Side-chain changes in a minibinder designed against dihydrofolate reductase

The target was dihydrofolate reductase from Mycoplasmatota.

Target sequence: MIKLIVATDKNNLIGNVDKMPWRIKEEFEHFRNTTISHSLLFGRTTFLGLPGKLDKRTIYVLSEQTLDNCITIHNETELKNLFAKFKTNNEVLFIAGGKSIYEKYFEYADELLISRVDGDYQGNVYLNLNLSNYEVIKKQKFEKFVVETYKRIQKTH

Starting minibinder: NEEEKKEEEDETFEKLVEVVDEFADYNPNSKEPRKFDNIFMYAMSFGFSDYLEEAVDELFKDHPDEKYQSMKTELIELLKKMDELQNQ

Predicted complex (target, then binder):
């Protein structure tokens, strides 16, 4: 099972320079509870911005250079093999960012978990996904955000 | 009860945000000011661990004066408390 997990505001904002534009306790808890004990896929830049080793998750990083404290995926062929592995096993891989990783690979995800945060925020990193092949199958409302679960539309011809 | 737990979590979170913001103002010579925000976001998103505690210790290793060490202690205590509350 391959999933994507991201939080956006009403304008698809996901970042402000090198930090998150908002601080919403329950959204952090949603991310934590959803991803714990599963695998995450990051881009090189996002991974190098993390302080220290990640506990209780298996971390894959797309990077031409081998990196410490993760499983490095060096190229597109290795990445497609990783996606194929998770399509056929009972484990979950979360596509967890950043912007280029989301935009390049979101269509490999069976489900998209998109938090839509309330409020007006300032930032400079925006997510541009064409969701025309996905439909919302679930909405879970929280005080300051809604988690929308998207599933790939199955076309029958 | 669940209402008292939620109130304690909210209060701890708000205090933690205050400490992170106060530390950024107190340490104007930090070459990577995003490291404090990254530690906070990491702890909230992934949990507090010995490796995250090492990252906090590294940020303060060149600041031995009492005020910096007091701020470090408070930050670590709040991060651990938040992690404990979230794991119940």
């Amino acid at each position: 099972m391959i999933k994507l997990i991201v939080a956006t505001d009403k304008n698809n904002l996901i970042g402000n320079v090198d930090k998150m534009p908002w601080r919403i306790k329950e959204e952090f808890e949603h991310f934590r509870n959803t991803t714990i004990s599963h695998s995450l896929l990051f881009g090189r830049t996002t991974f190098l911005g993390l302080p220290g080793k990640l506990d209780k998750r298996t971390i894959y990083v797309l990077s031409e250079q081998t990196l410490d404290n993760c499983i490095t995926i060096h190229n597109e062929t290795e990445l497609k093999n990783l996606f194929a592995k998770f399509k056929t096993n009972n484990e979950v891989l979360f596509i967890a960012g950043g912007k280029s990783i989301y935009e390049k690979y979101f269509e490999y995800a069976d489900e998209l978990l998109i938090s839509r945060v309330d409020g007006d925020y300032q930032g400079n990193v925006y997510l541009n996904l064409n969701l025309s092949n996905y439909e919302v199958i679930k909405k879970q409302k929280f005080e300051k955000f809604v988690v929308e679960t998207y599933k790939r539309i199955q076309k029958t011809h | 009860n669940e209402e008292e737990k939620k109130e304690e979590e909210d209060e701890t979170f708000e205090k933690l945000v205050e400490v992170v913001d106060e530390f950024a103002d107190y340490n104007p010579n930090s070459k990577e000011p995003r490291k404090f925000d990254n530690i906070f976001m990491y702890a909230m998103s992934f949990g507090f661990s010995d490796y995250l505690e090492e990252a906090v210790d590294e940020l303060f290793k060149d600041h031995p004066d009492e005020k910096y060490q007091s701020m470090k202690t408070e930050l670590i205590e709040l991060l651990k408390k938040m992690d404990e509350l979230q794991n119940q």

All structures and outcomes were computed rather than measured, so the effects on binding, however credible, remain predictions.

(1) The first candidate carried Y42V. In the starting design, the initial reference, Tyr42 of helix 2 lay against the target's Leu50, Pro51 and Leu54 and hydrogen-bonded to the backbone of Lys53 and Leu54. The modelled interface improved greatly, and this candidate became the reference. Valine kept the nonpolar contacts without the hydrogen bonds, which suggests that a compact hydrophobic group fitted this target loop better than a long aromatic one.

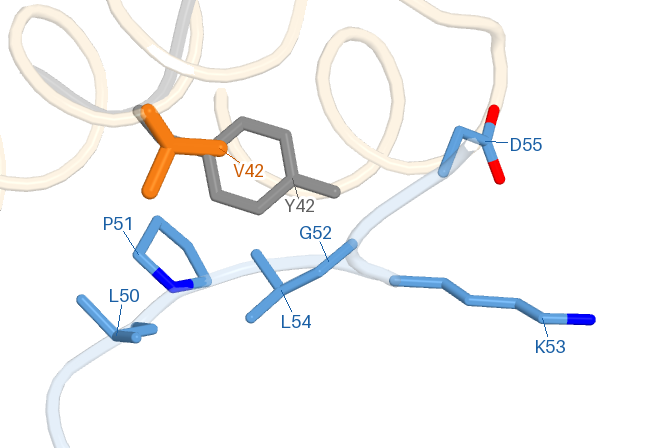
Y42V beside the target loop from Leu50 to Asp55, with the old side chain in gray, the new one in orange and target residues in blue. Dashes in these pictures mark polar contacts in a single prediction; the description keeps to bonds found in a majority of the models.

(2) M44R replaced a helix 2 methionine that rested on the target's Phe28. The change was predicted to impair binding severely and was discarded. Arginine still reached Phe28 but brought a positive charge near the target's Arg32, and repulsion probably contributed to the loss.

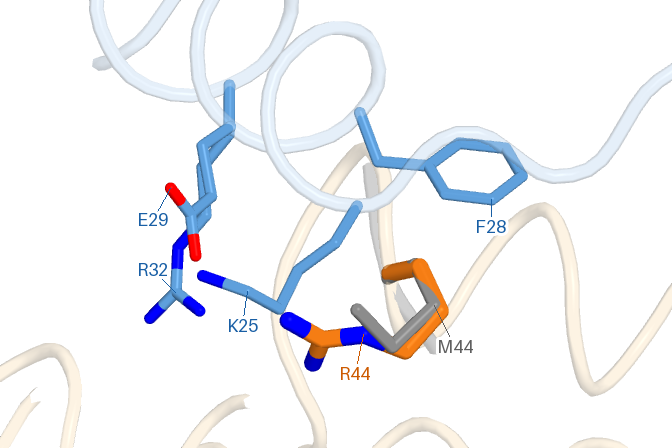
M44R with target residues Lys25, Phe28, Glu29 and Arg32.

(3) D37Q altered a helix 2 aspartate that formed a salt bridge with the target's Arg23, touched Met20 and hydrogen-bonded to its backbone. Predicted binding was essentially unchanged, and the reference stood. Glutamine exchanged these interactions for contact with Lys19, so the salt bridge appeared dispensable.

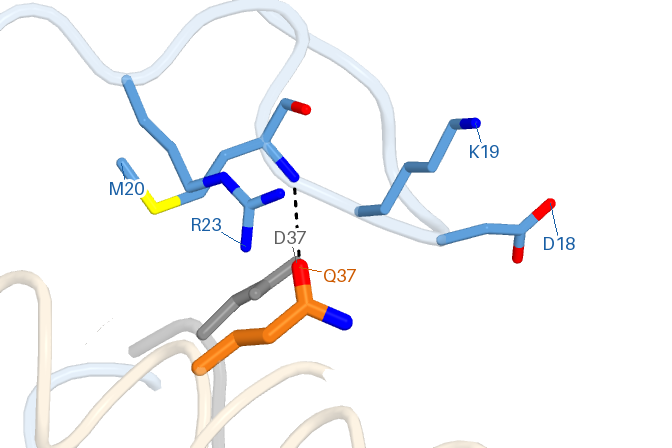
D37Q with target residues Asp18, Lys19, Met20 and Arg23.

(4) The next candidate was F13W/S45E/G47R. Phe13, in helix 1, contacted the target's Arg23, Ile24, Lys25 and Phe28. Ser45, in helix 2, met Phe31 and made a backbone hydrogen bond with Arg57, while Gly47, in the following loop, only grazed Arg32. The combination was predicted to be very harmful and was dropped. No reliable binding arrangement emerged. Crowding by tryptophan or charge beside Phe31 or Arg32 could have been responsible, but the effects could not be separated.

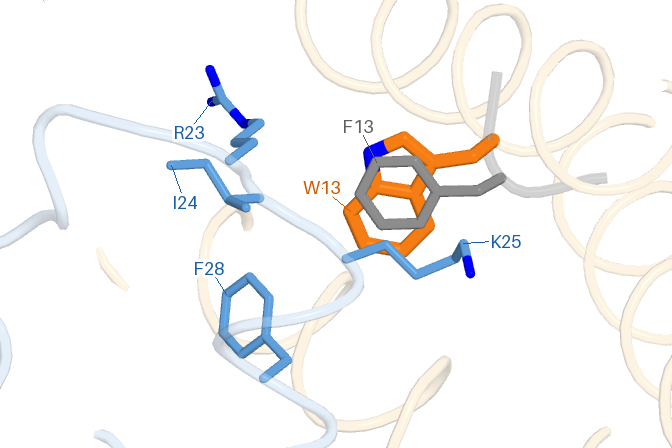
F13W with target residues Arg23, Ile24, Lys25 and Phe28.

(5) S45I/S49D/Y51E changed Ser45, beside the target's Phe31 and Arg57; Ser49, a loop residue at the fringe of Lys53 and Asp55; and Tyr51, which lay in helix 3 against Gly52 and Lys53. The modelled interface improved, and all three changes entered the reference. Ile45 touched both Phe28 and Phe31 and added a backbone hydrogen bond with Arg32. Asp49 hydrogen-bonded to the Lys53 backbone, despite approaching the like-charged Asp55, and Glu51 kept the tyrosine's contacts. The binder's Asp50 also gained a salt bridge with Lys53. Fuller cover of the aromatic rings and acidic groups near the lysine may both have helped.

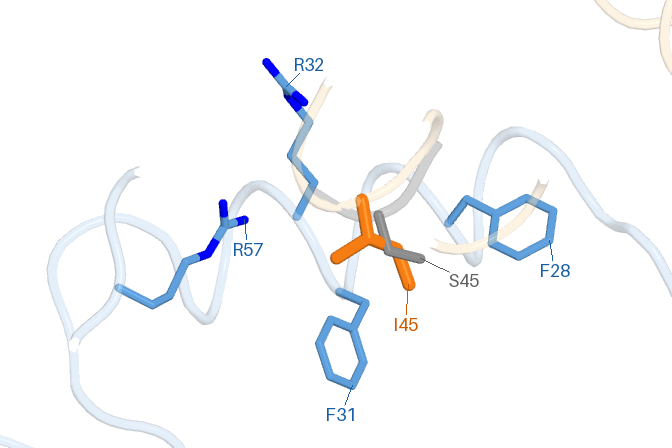
S45I with target residues Phe28, Phe31, Arg32 and Arg57.

(6) F13D put an acid in place of the helix 1 ring that spanned the target's Arg23, Ile24, Lys25 and Phe28. A large loss of binding was predicted, and phenylalanine was retained. The variant could not be placed on the target with confidence. Despite the basic residues nearby, this site seemed to need a broad nonpolar surface.

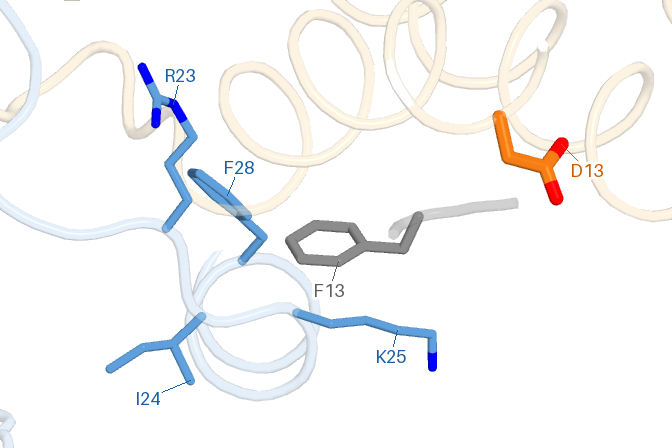
F13D laid onto the earlier design's pose, with target residues Arg23, Ile24, Lys25 and Phe28.

(7) I39Y enlarged a helix 2 residue that scarcely reached the target's Pro51. The modelled interface deteriorated, so the reference was kept. Tyrosine did settle against Pro51, but the binder lost hydrogen bonds from Arg34 to Asn16 and from Ile45 to Arg32, along with the salt bridge from Asp50 to Lys53. The larger ring may have shifted the binder at the expense of these contacts.

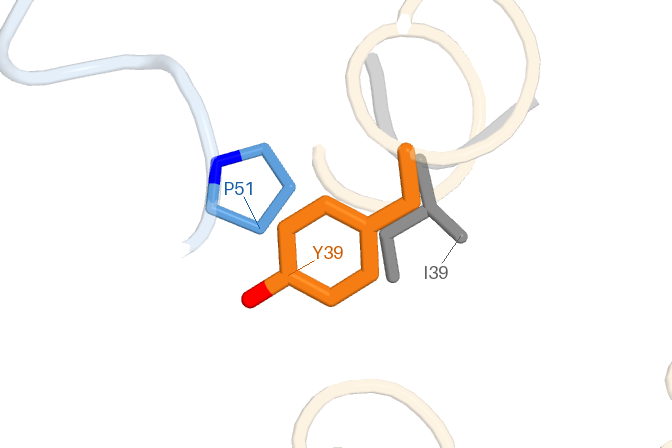
I39Y with the target's Pro51.

(8) In D21N/I45V/Q86E, the original Asp21 of helix 1 had paired with the target's Arg23, Ile45 had covered Phe28 and Phe31, and Gln86 of helix 4 had brushed Arg32. Together the changes were predicted to impair binding, and none was adopted. Asn21 reduced the salt bridge to a hydrogen bond, and Val45 lost Phe28 and the backbone bond with Arg32. Glu86 paired with Arg32 but sat near the acidic Glu29. Any of the three could have contributed.

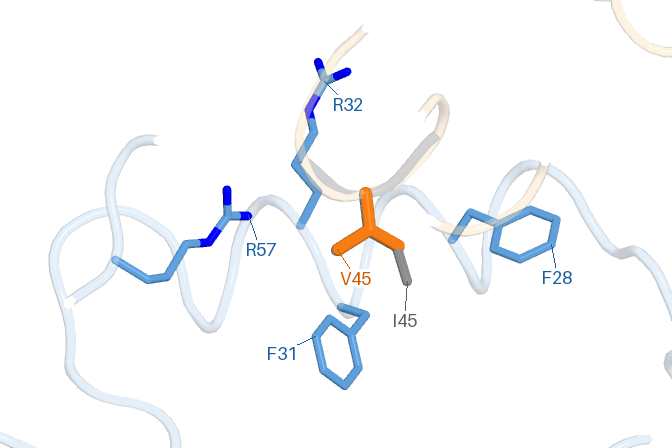
I45V with target residues Phe28, Phe31, Arg32 and Arg57.

(9) F13L tested an aliphatic side chain where the binder's phenylalanine met Arg23, Ile24, Lys25 and Phe28 of the target. It was predicted to be harmful and was set aside. Of those partners, leucine reached only Lys25. Taken with the aspartate result, this implied that the ring's size and shape mattered as well as its hydrophobicity.

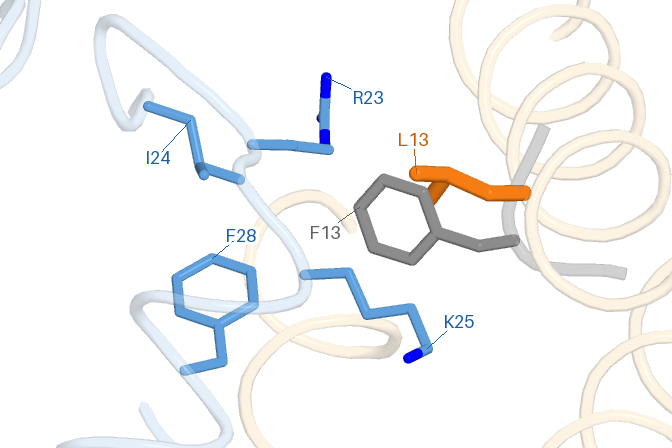
F13L with target residues Arg23, Ile24, Lys25 and Phe28.

(10) R34A shortened a helix 2 arginine that lay along the target's Asp18 and Lys19 and hydrogen-bonded to the Asn16 backbone. The change was predicted to be harmless but offered no gain, and it was not kept. Alanine made only marginal contact, while the binder's Asn38 gained a hydrogen bond to the Asp18 backbone. The arginine apparently contributed little that could not be replaced.

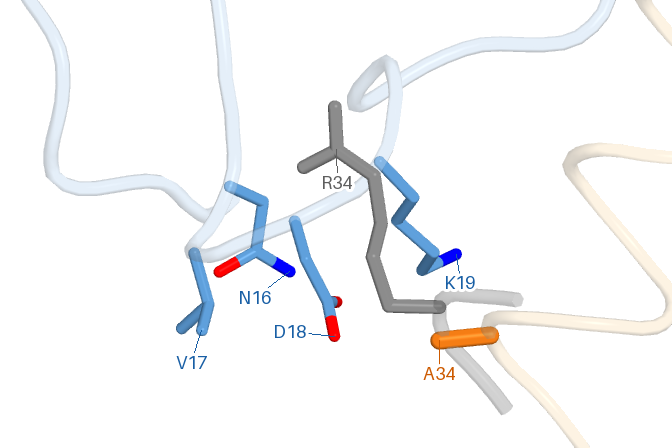
R34A with the target's Asn16, Val17, Asp18 and Lys19.

(11) N38S/F46M/E51W altered Asn38, hydrogen-bonded to the backbone of the target's Gly49; Phe46, set against Leu40, Leu54 and Arg57; and Glu51, beside Gly52 and Lys53. The modelled interface deteriorated sharply, leaving the reference in place. Ser38 preserved the hydrogen bond, but Met46 no longer reached Leu40, and Trp51 touched only Lys53. Poorer filling of the hydrophobic site at Leu40 was a plausible cause, although F46M was not tested alone.

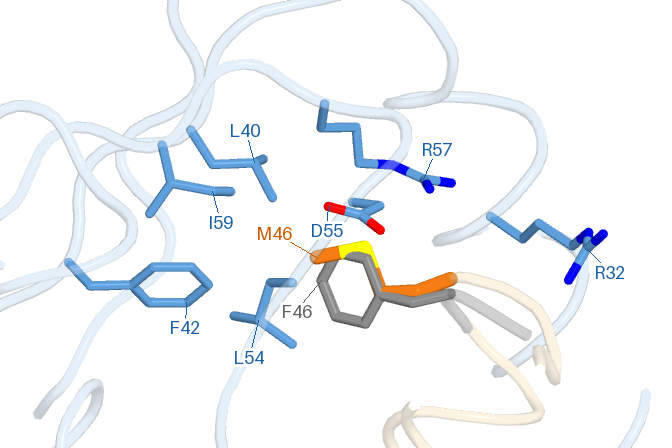
F46M with target residues Arg32, Leu40, Phe42, Leu54, Asp55, Arg57 and Ile59.

(12) E9K reversed the charge of a helix 1 glutamate that paired with the target's Lys25 but lay close to Glu29. It made no appreciable difference to predicted binding, and the reference was unchanged. Lysine hardly engaged either residue, so the loss of an attraction may have been balanced by the relief of a repulsion.

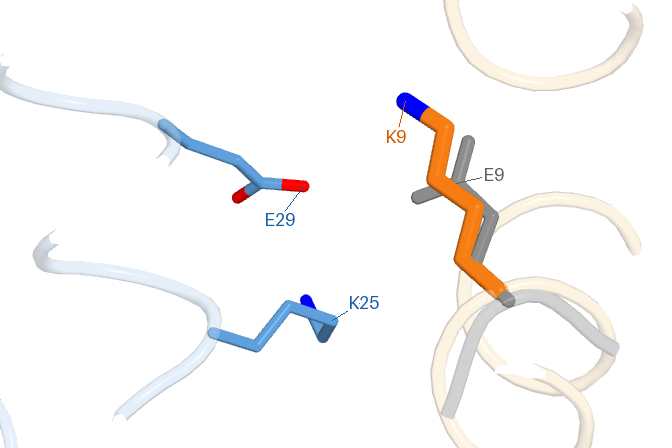
E9K with target residues Lys25 and Glu29.

(13) E9K/F40L/M41A combined that reversal with two reductions in helix 2, where Phe40 contacted the target's Arg23 and Phe28, and Met41 contacted Met20 and Phe28. This set was predicted to be helpful and became the reference. Lys9 rested on Lys25, Leu40 largely withdrew from the interface, and Ala41 kept only Phe28. Elsewhere, the binder's Pro33 met Asp18, and its Lys35 met Gly49 and Pro51. Because E9K alone had been neutral, the gain probably involved one or both smaller side chains, perhaps by letting the helix seat differently.

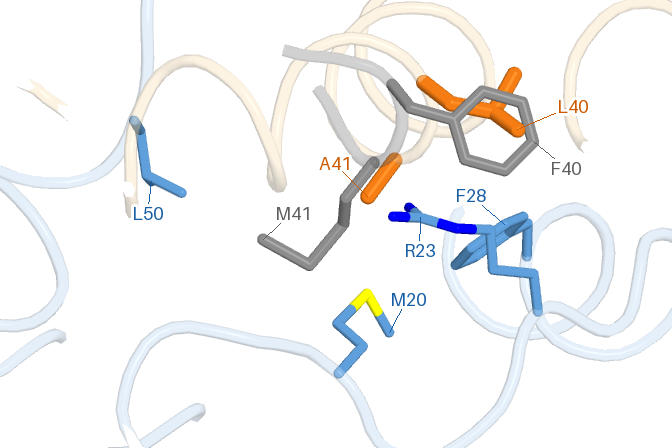
M41A and F40L with target residues Met20, Arg23, Phe28 and Leu50.

(14) R34A/N38L/L52K changed Arg34, beside the target's Asp18; Asn38, which touched Leu50 and hydrogen-bonded to the Gly49 backbone; and Leu52 of helix 3, which lay on Pro51. Binding was predicted to be greatly impaired, and the candidate was rejected. Ala34 touched Asp18 and Lys19, Leu38 gave up the hydrogen bond and moved to Pro51, and Lys52 left Pro51 for Gly52 and the Lys53 backbone. The binder's Phe13 also lost Arg23 and Ile24. Since R34A had been tolerated in an earlier reference, the other two changes were the likelier causes.

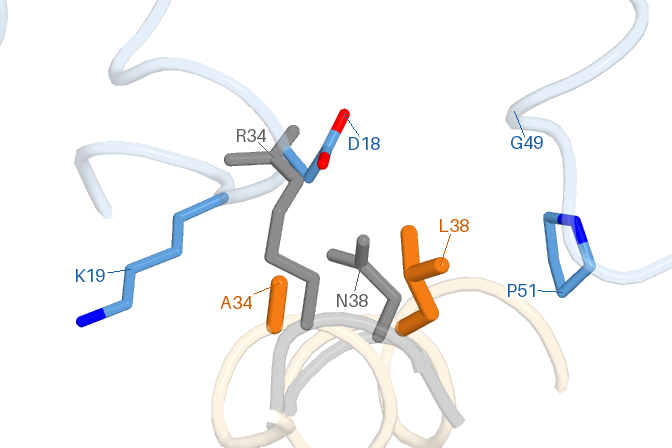
R34A and N38L, with the old binder laid onto the new pose, beside target residues Asp18, Lys19, Gly49 and Pro51.

(15) E51W alone replaced the helix 3 glutamate, which now formed a salt bridge with the target's Lys53. The modelled interface neither improved nor deteriorated, and glutamate stayed. Tryptophan lay against Lys53 and hydrogen-bonded to Asp55, perhaps offsetting the lost charge pair. This tolerance pointed to N38S or F46M as the liability in candidate 11, although the reference had since changed.

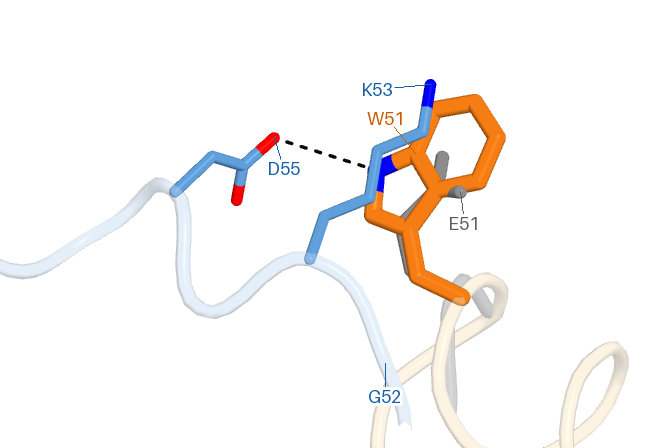
E51W with target residues Gly52, Lys53 and Asp55.

The best design was candidate 13, which carried E9K/F40L/M41A/Y42V/S45I/S49D/Y51E. Its interface was modelled with confidence, and it was predicted to bind far better than the starting design.

Final minibinder: NEEEKKEEKDETFEKLVEVVDEFADYNPNSKEPRKFDNILAVAMIFGFDDELEEAVDELFKDHPDEKYQSMKTELIELLKKMDELQNQ

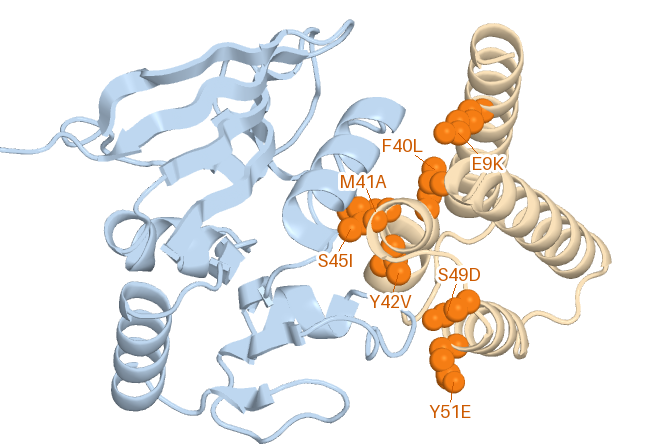
The final complex, with the target in pale blue, the binder in pale orange and side chains that differ from the start as orange spheres.

Overall, the predictions favored nonpolar side chains of well-matched size. The clearest preferences were phenylalanine at binder position 13, against the target's Arg23 to Lys25 and Phe28; compact valine at 42, against Leu50 and Pro51; and methionine rather than arginine at 44, beside Phe28 and Arg32. Combined changes gave less certain support to isoleucine at 45 over Phe28 and Phe31, phenylalanine at 46 against Leu40 and Leu54, and smaller residues at 40 and 41. The same caution applied to Asn38 at the Gly49 backbone, Leu52 on Pro51, and the acids Asp21 and Asp49 near the target's basic residues. Positions 9, 34, 37 and 51 tolerated the single changes tried. The predictions argued against shrinking or charging position 13, placing bulky tyrosine at 39 or 42, and bringing positive charge close to the target's Arg32.